Scientist: The target is a ketoreductase (KR) domain-containing protein from Fusarium oxysporum.

Target sequence: MSSYVISGVSRGIGFELLRQLSENPANSVFGLVRNKAAVETKVAAEIGRSNIYIIQADTTDPDALKKAAQVVSEKTNGTLDYIIA

Starting antibody Fv: VH: EVQLQESGPSLVKPSQTLSLTCSVTGDSVTNSDLSWIRKFPGNKLEYMGYISYKGRTYYHPSLKSRISITRDTSKNQYYLQLNSVTTEDTATYYCARGTFVYWGQGTSVTVSS VL: DIVLTQSPATLSVTPGDSVSLSCRASQSVQYRLHWYQQKSHESPRLLIKYGDDPYSGIPSRFSGSGSGTDFTLSINSVETEDFGMYFCQQDQTLLQTFGGGTKLEIK

Predicted complex (target, then binder):
């Protein structure tokens, strides 16, 4: 079981990483985005998997990244295996 | 927008096979885990099983001997087959994508002689 | 099988009341617990995913809390459109399971 946090998943390479890493149901895949509502809708429509968690965070803000890591830590009981920027 | 729609018979006799179709629009059936869920009289929900985005299936242990979930990627449909039905299989059947937003409208199936 | 036990089975309230619905899992589901609303003659509607994360467009009066085995759905100031069935569901295991539901009804 591996936990992944990916920044910038609204489109492009970040979105494709969500798609590819979530193919393994044992992975927990957390995506950081500025507009959570829009990306959640897009993920539900285009990927359709239950192991993706979207977190609202401005990835240019170190304090927002720290808060996002705390959310992931709470969900994973303090285990985070990979961070991808 | 992703939409799911169930179709099939509303009445099936005991010992027959129940066959249902879920038609999917707005996304490929190969992009998501696709489930069958039923709601019994009395509002109890039962997860019946799924077909994964890669085509692997998982079935509720109590149904494993009677259930088959398949798909046809060219028609963008997936299917439920439930063999040897009894009156206890009377339910509203839903197709759904994982635990997410998209559910079909449901189709009511009565098993009765 | 992970059994999800919802309580109470029925909750009778007046619009404007605040309520809490319980879902208890027979073993840990970590954060993989989701809440659905189902009104008469409708399909289930996702309210809260992953214990505490409201889905997009869900009214702010709905909130979730808990992790592991004990989860709560809270409705702050119930509105008339909120009456119906509420189900919890876990997908921590391949055999996903639903709770028995809580009926929220007008007093």
């Amino acid at each position: 079981m591996s936990s992944y946090v990916i920044s910038g998943v609204s489109r492009g390479i970040g979105f494709e990483l969500l798609r590819q890493l979530s193919e393994n149901p044992a992975n927990s895949v957390f995506g950081l985005v500025r507009n959570k509502a829009a990306v959640e809708t897009k993920v539900a429509a285009e990927i359709g998997r239950s192991n993706i968690y979207i977190i609202q965070a401005d990835t240019t803000d170190p304090d927002a990244l720290k808060k996002a890591a705390q959310v992931v830590s709470e969900k994973t009981n303090g285990t985070l295996d990979y961070i991808i920027a | 927008e992703v939409q799911l729609q169930e179709s099939g018979p509303s009445l099936v006799k005991p010992s027959q096979t129940l066959s249902l179709t879920c038609s999917v629009t707005g996304d490929s059936v190969t992009n998501s885990d696709l489930s069958w869920i039923r709601k019994f009289p009395g509002n109890k929900l039962e997860y019946m099983g799924y077909i994964s985005y890669k085509g692997r299936t998982y079935y509720h242990p109590s149904l494993k001997s009677r259930i088959s979930i398949t798909r046809d990627t060219s028609k963008n449909q997936y299917y439920l087959q439930l063999n040897s039905v009894t009156t206890e299989d009377t339910a509203t059947y839903y197709c759904a994508r994982g635990t997410f937003v998209y559910w079909g409208q449901g189709t009511s199936v009565t098993v009765s002689s | 099988d992970i059994v999800l036990t919802q309580s109470p089975a029925t909750l009778s309230v007046t619009p404007g009341d605040s309520v809490s619905l319980s879902c208890r899992a027979s073993q840990s589901v970590q954060y993989r617990l989701h809440w659905y609303q189902q009104k008469s003659h409708e399909s289930p509607r996702l309210l809260i995913k992953y214990g505490d994360d409201p889905y997009s467009g869900i009214p702010s009066r709905f909130s979730g809390s808990g992790s592991g085995t004990d989860f709560t759905l809270s409705i702050n100031s119930v509105e008339t459109e909120d009456f119906g069935m509420y189900f919890c569901q876990q997908d921590q295991t391949l055999l996903q399971t639903f709770g028995g539901g809580t009926k929220l009804e007008i007093k």

All structures and binding effects here are computed estimates that experiments would need to confirm.

Does the L:R32E variant lose affinity for the target?

Colleague: Yes, predicted affinity is lost. In CDR-L1, L:R32 (numbered sequentially along its chain) rests against target N51. With the shorter, oppositely charged glutamate, the model finds no reliable pose, so the new contacts are unknown.

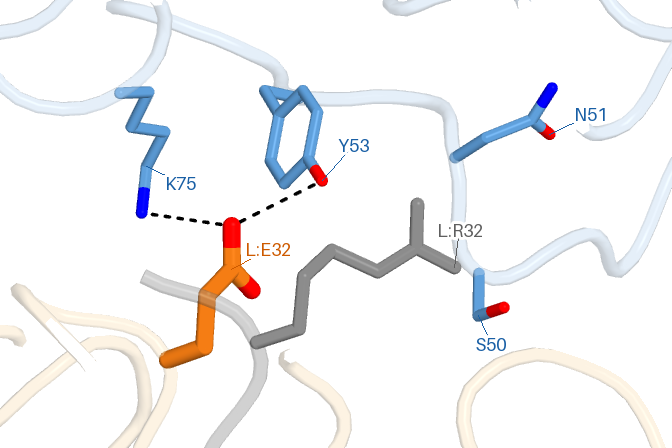
L:R32E near target S50, N51, Y53 and K75, with the old side chain gray, the new one orange and target residues blue. In every panel, a dashed line is a polar contact in that particular model; the text goes by what most predictions agree on, which may be fewer bonds.

Scientist: What's the effect of L:Y50W on binding?

Colleague: Positive, and the predicted gain is large. The CDR-L2 tyrosine hydrogen-bonds to the backbone of target S50 and I52 and lies against I52 and Y53. Tryptophan gives up I52 but keeps the S50 bond and a backbone bond to K75, while spreading over N51, Y53 and K75. Its broader ring probably covers this patch better. Elsewhere, H:G98 gains a backbone bond to target G48. This becomes the baseline.

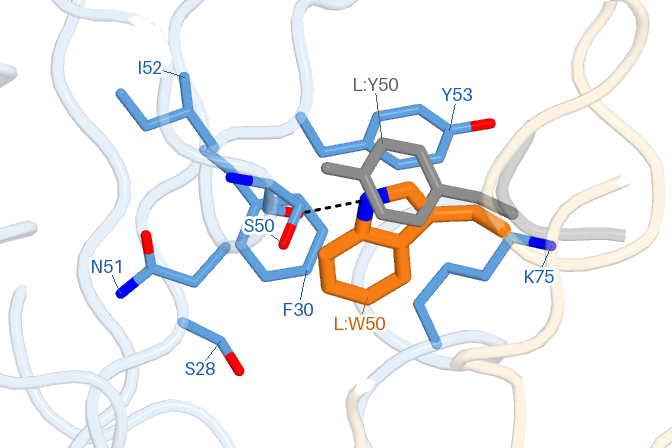
L:Y50W with target S28, F30, S50, N51, I52, Y53 and K75.

Scientist: Is L:D53W better, worse, or the same as the baseline?

Colleague: Far worse, by prediction. This CDR-L2 aspartate forms a salt bridge with target K36 and touches target Y53, though it sits near the like-charged E40. Tryptophan leaves no trustworthy pose, perhaps because it removes the charge and adds too much bulk.

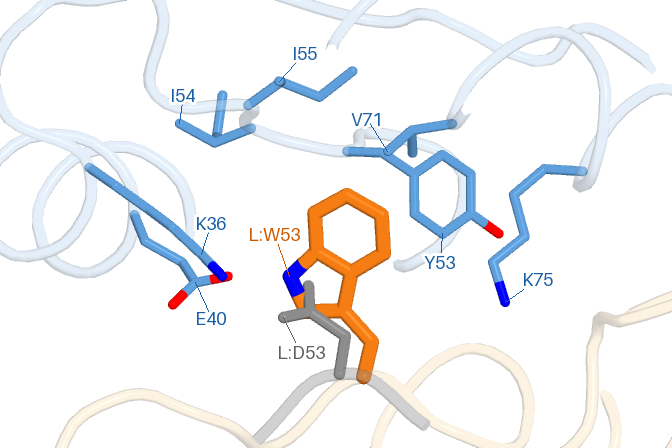
L:D53W with target K36, E40, Y53, I54, I55, V71 and K75.

Scientist: Which direction does binding move with L:D52I?

Colleague: Downward, in the model. L:D52, also in CDR-L2, pairs with target K75, whereas isoleucine only grazes it. Losing that salt bridge seems to outweigh any relief of repulsion from target E74.

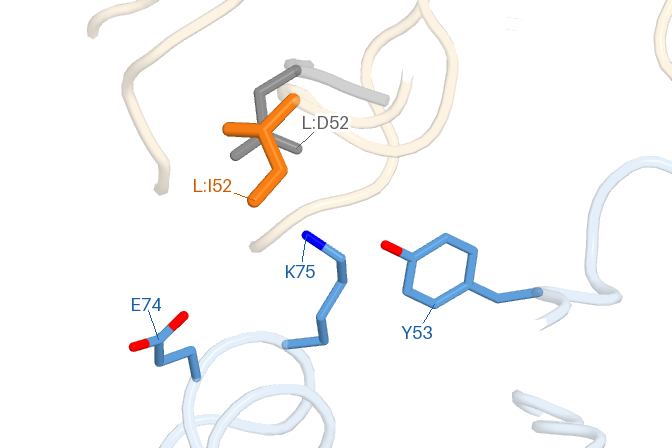
L:D52I with target Y53, E74 and K75.

Scientist: Good or bad for binding: L:L94I?

Colleague: Neither, as predicted. The CDR-L3 leucine leans on target P25, and isoleucine makes no lasting contact, so that touch appears to matter little. The baseline keeps leucine.

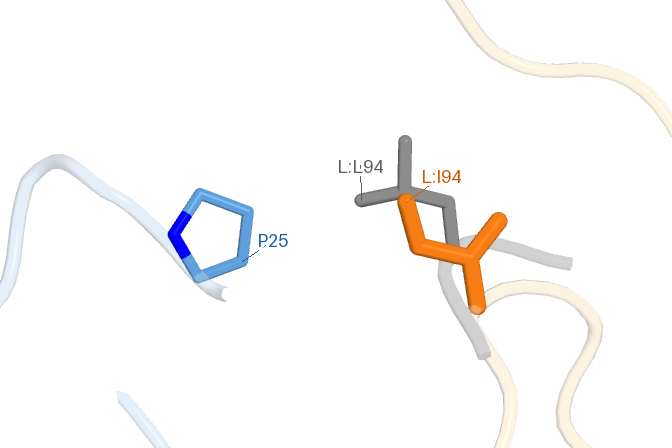
L:L94I with target P25.

Scientist: Does L:Y55K cost affinity?

Colleague: Yes, it is expected to. The CDR-L2 tyrosine only brushes target E40, T41 and A44, but lysine finds no steady partner, even with E40 nearby. L:S56 also loses its hydrogen bond to E40, so the ring may help position this loop.

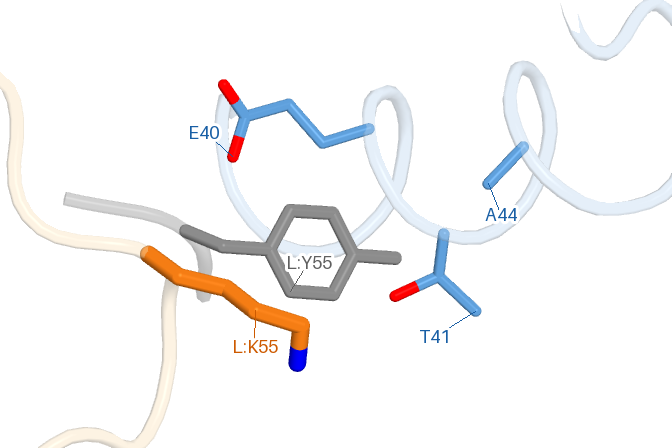
L:Y55K with target E40, T41 and A44.

Scientist: What does H:R97G do to binding?

Colleague: Neutral, by prediction. In CDR-H3, the arginine's hydrogen bond to the backbone of target A45 goes, as does the bond from H:G98 to target G48. H:T99 settles against G48, which may compensate. Arginine stays.

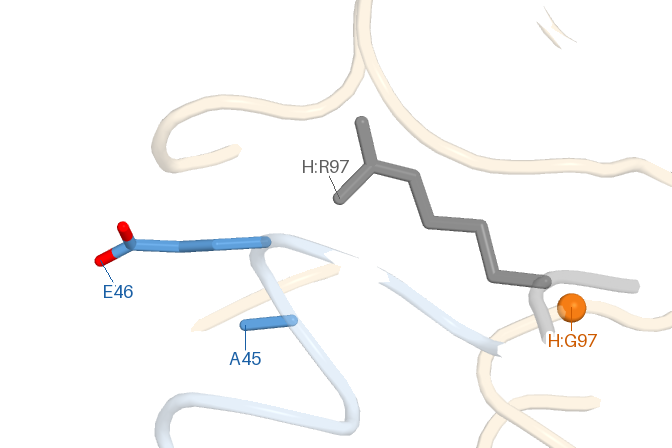
H:R97G with target A45 and E46.

Scientist: How does L:R32N compare with the baseline: better, worse, or the same?

Colleague: Much worse in the model. In this baseline, L:R32 hydrogen-bonds to both the side chain and backbone of target S50 and lies against N51. Asparagine holds none of these, and L:Y31 slips off target E74. Since a neutral and an acidic replacement both fare poorly, arginine's reach or positive charge likely matters.

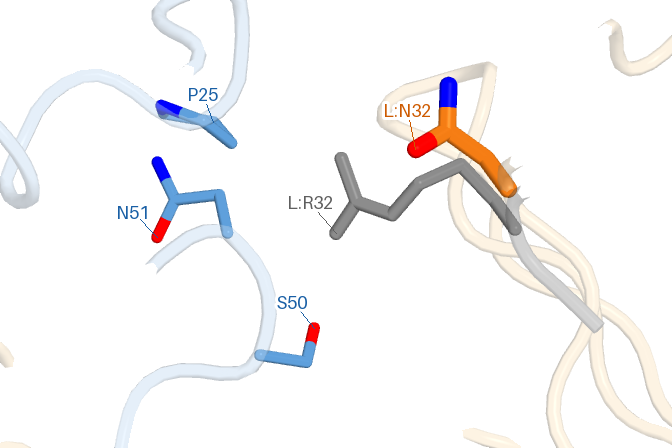
L:R32N with target P25, S50 and N51.

Scientist: Which way does L:Y31F move binding?

Colleague: Nowhere; the prediction stays about flat. Either ring in CDR-L1 rests against target E74 and K75, suggesting that the hydroxyl adds little. Tyrosine stays.

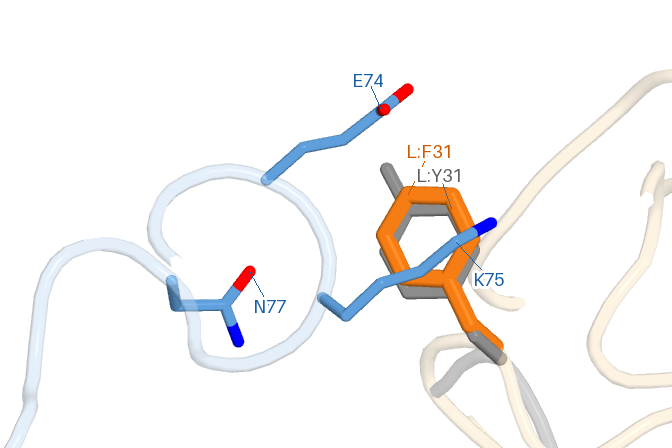
L:Y31F with target E74, K75 and N77.

Scientist: Is L:D52G good or bad for binding?

Colleague: Bad, the model says. Glycine loses the salt bridge to target K75 and contacts nothing consistently. Removing the side chain hurts, as does making it hydrophobic, which points to the charge pair as the useful feature.

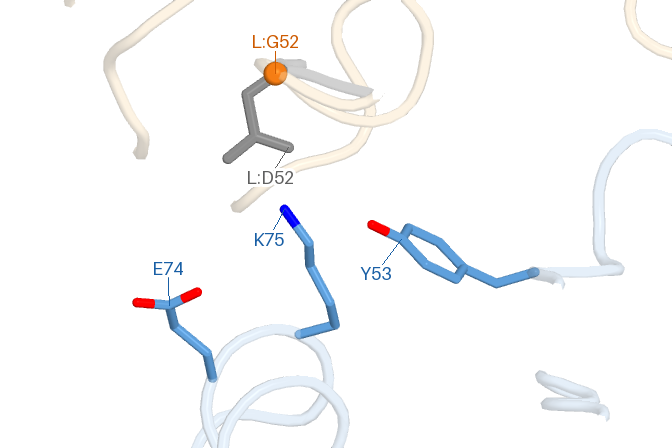
L:D52G with target Y53, E74 and K75.

Scientist: Does the L:D91L variant lose affinity?

Colleague: Yes, computed affinity falls. The CDR-L3 aspartate hydrogen-bonds to target S50. Leucine's side chain cannot do that and hardly reaches the serine, and H:T99 loses its contact with S50 too. This spot seems to need a polar partner.

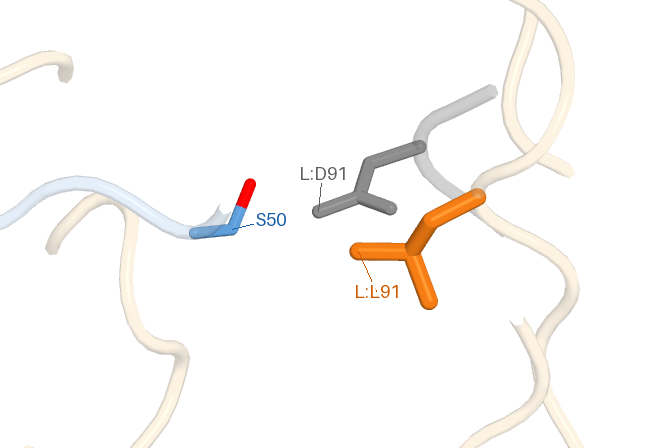
L:D91L with target S50.

Scientist: And the effect of L:D53E?

Colleague: Negative, as modelled. Glutamate keeps the salt bridge to target K36, remains near E40, and even adds a hydrogen bond to target Y53, so its own contacts don't explain the drop. L:S56 does lose touch with target A37, hinting that the longer side chain displaces the loop.

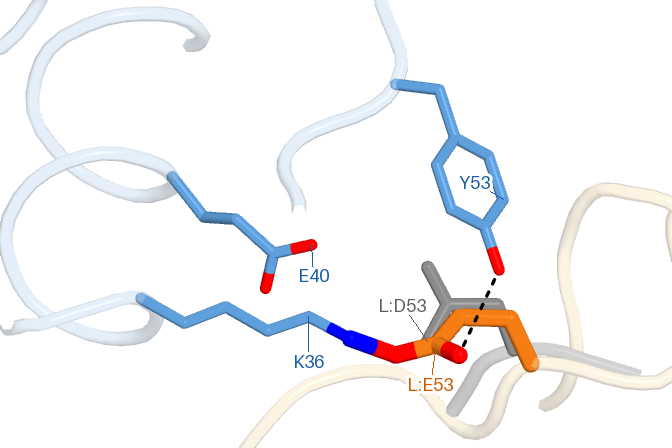
L:D53E with target K36, E40 and Y53.

Scientist: Is H:Y53N better than the baseline, worse, or the same?

Colleague: Better, by prediction. The CDR-H2 tyrosine lies against target R19, E23 and R49. Asparagine trades that packing for a hydrogen bond to R49. A small polar group may suit this charged surface better than a ring. The edit joins L:Y50W in the baseline.

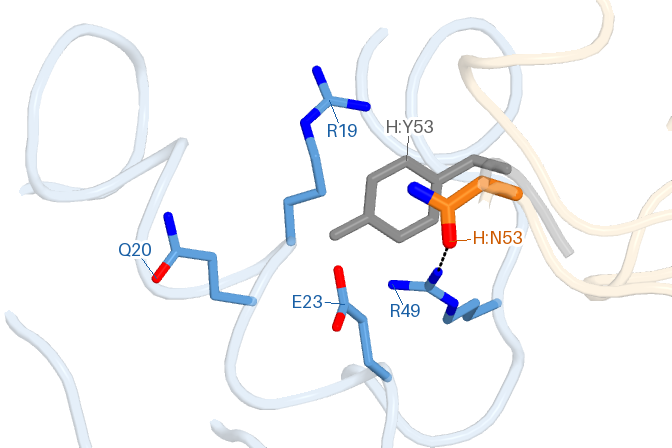
H:Y53N with target R19, Q20, E23 and R49.

Scientist: Which direction does binding take with H:T99D?

Colleague: Upward, in the prediction. At this CDR-H3 position, aspartate keeps threonine's backbone bond to target G48 and its packing against G48 and R49, then extends to S50. H:R97 gains a bond to the backbone of target A44, while H:N31 loses one to R19. Negative charge near R49 may help, though no salt bridge from H:D99 appears. This edit is carried forward too.

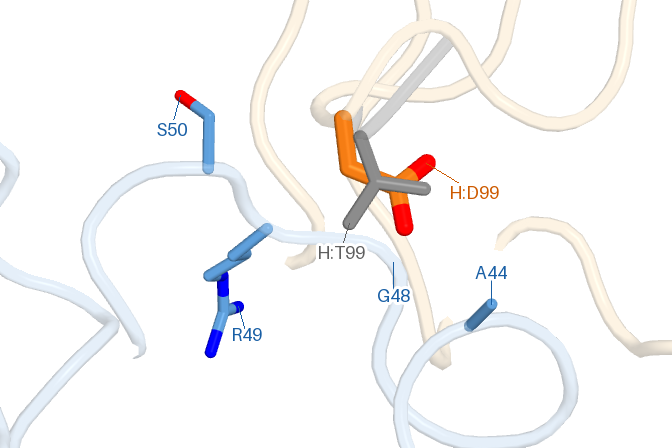
H:T99D with target A44, G48, R49 and S50.

Scientist: Good or bad for binding: H:R56S?

Colleague: Neither good nor bad, as computed. The CDR-H2 arginine only skims target E23, so little seems lost when serine makes no stable contact. The baseline is unchanged.

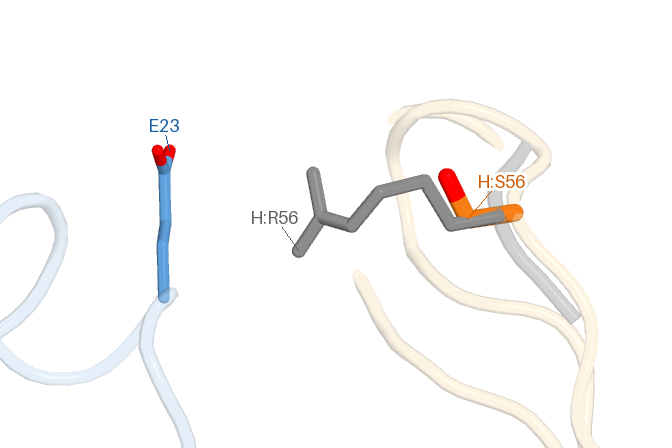
H:R56S with target E23.

Scientist: Does H:N31I give up any affinity?

Colleague: No, predicted affinity is roughly preserved. The CDR-H1 asparagine has only glancing contact with target R19 and I47, and isoleucine has none that persists. H:T30 gains a hydrogen bond to the backbone of target E46, without a clear net benefit. Asparagine stays.

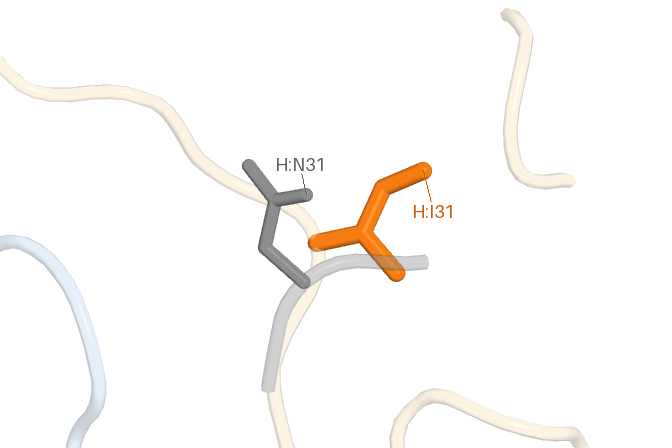
H:N31I, with no target residue close enough to be drawn.

Scientist: Which design comes out best overall?

Colleague: The one combining L:Y50W, H:Y53N and H:T99D. It has a confidently modelled interface and is predicted to bind far better than the start.

Final sequence: VH: EVQLQESGPSLVKPSQTLSLTCSVTGDSVTNSDLSWIRKFPGNKLEYMGYISNKGRTYYHPSLKSRISITRDTSKNQYYLQLNSVTTEDTATYYCARGDFVYWGQGTSVTVSS VL: DIVLTQSPATLSVTPGDSVSLSCRASQSVQYRLHWYQQKSHESPRLLIKWGDDPYSGIPSRFSGSGSGTDFTLSINSVETEDFGMYFCQQDQTLLQTFGGGTKLEIK

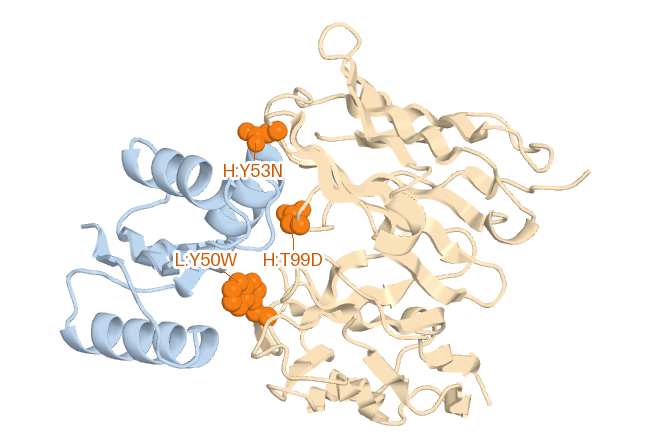
The whole final complex, with the target pale blue, the binder pale orange and side chains that differ from the start as orange spheres.

Scientist: So what does this target want from a binder?

Colleague: The predictions favor a broad aromatic, tryptophan, at L:50, covering target F30, N51, Y53 and K75. Beside it, they favor aspartates at L:52 and L:53, paired with target K75 and K36. Along the target's G48 to N51 loop, they favor polar partners: arginine at L:32, aspartate at L:91 and H:99, and asparagine at H:53. Tyrosine at L:55 is worth keeping despite its light contact.

The models disfavor shortening L:R32, removing the charge at L:52, enlarging L:D53 even with its charge intact, and placing leucine at L:91 or lysine at L:55. Positions L:31, L:94, H:31, H:56 and H:97 each tolerate the one replacement tried, with no clear predicted gain.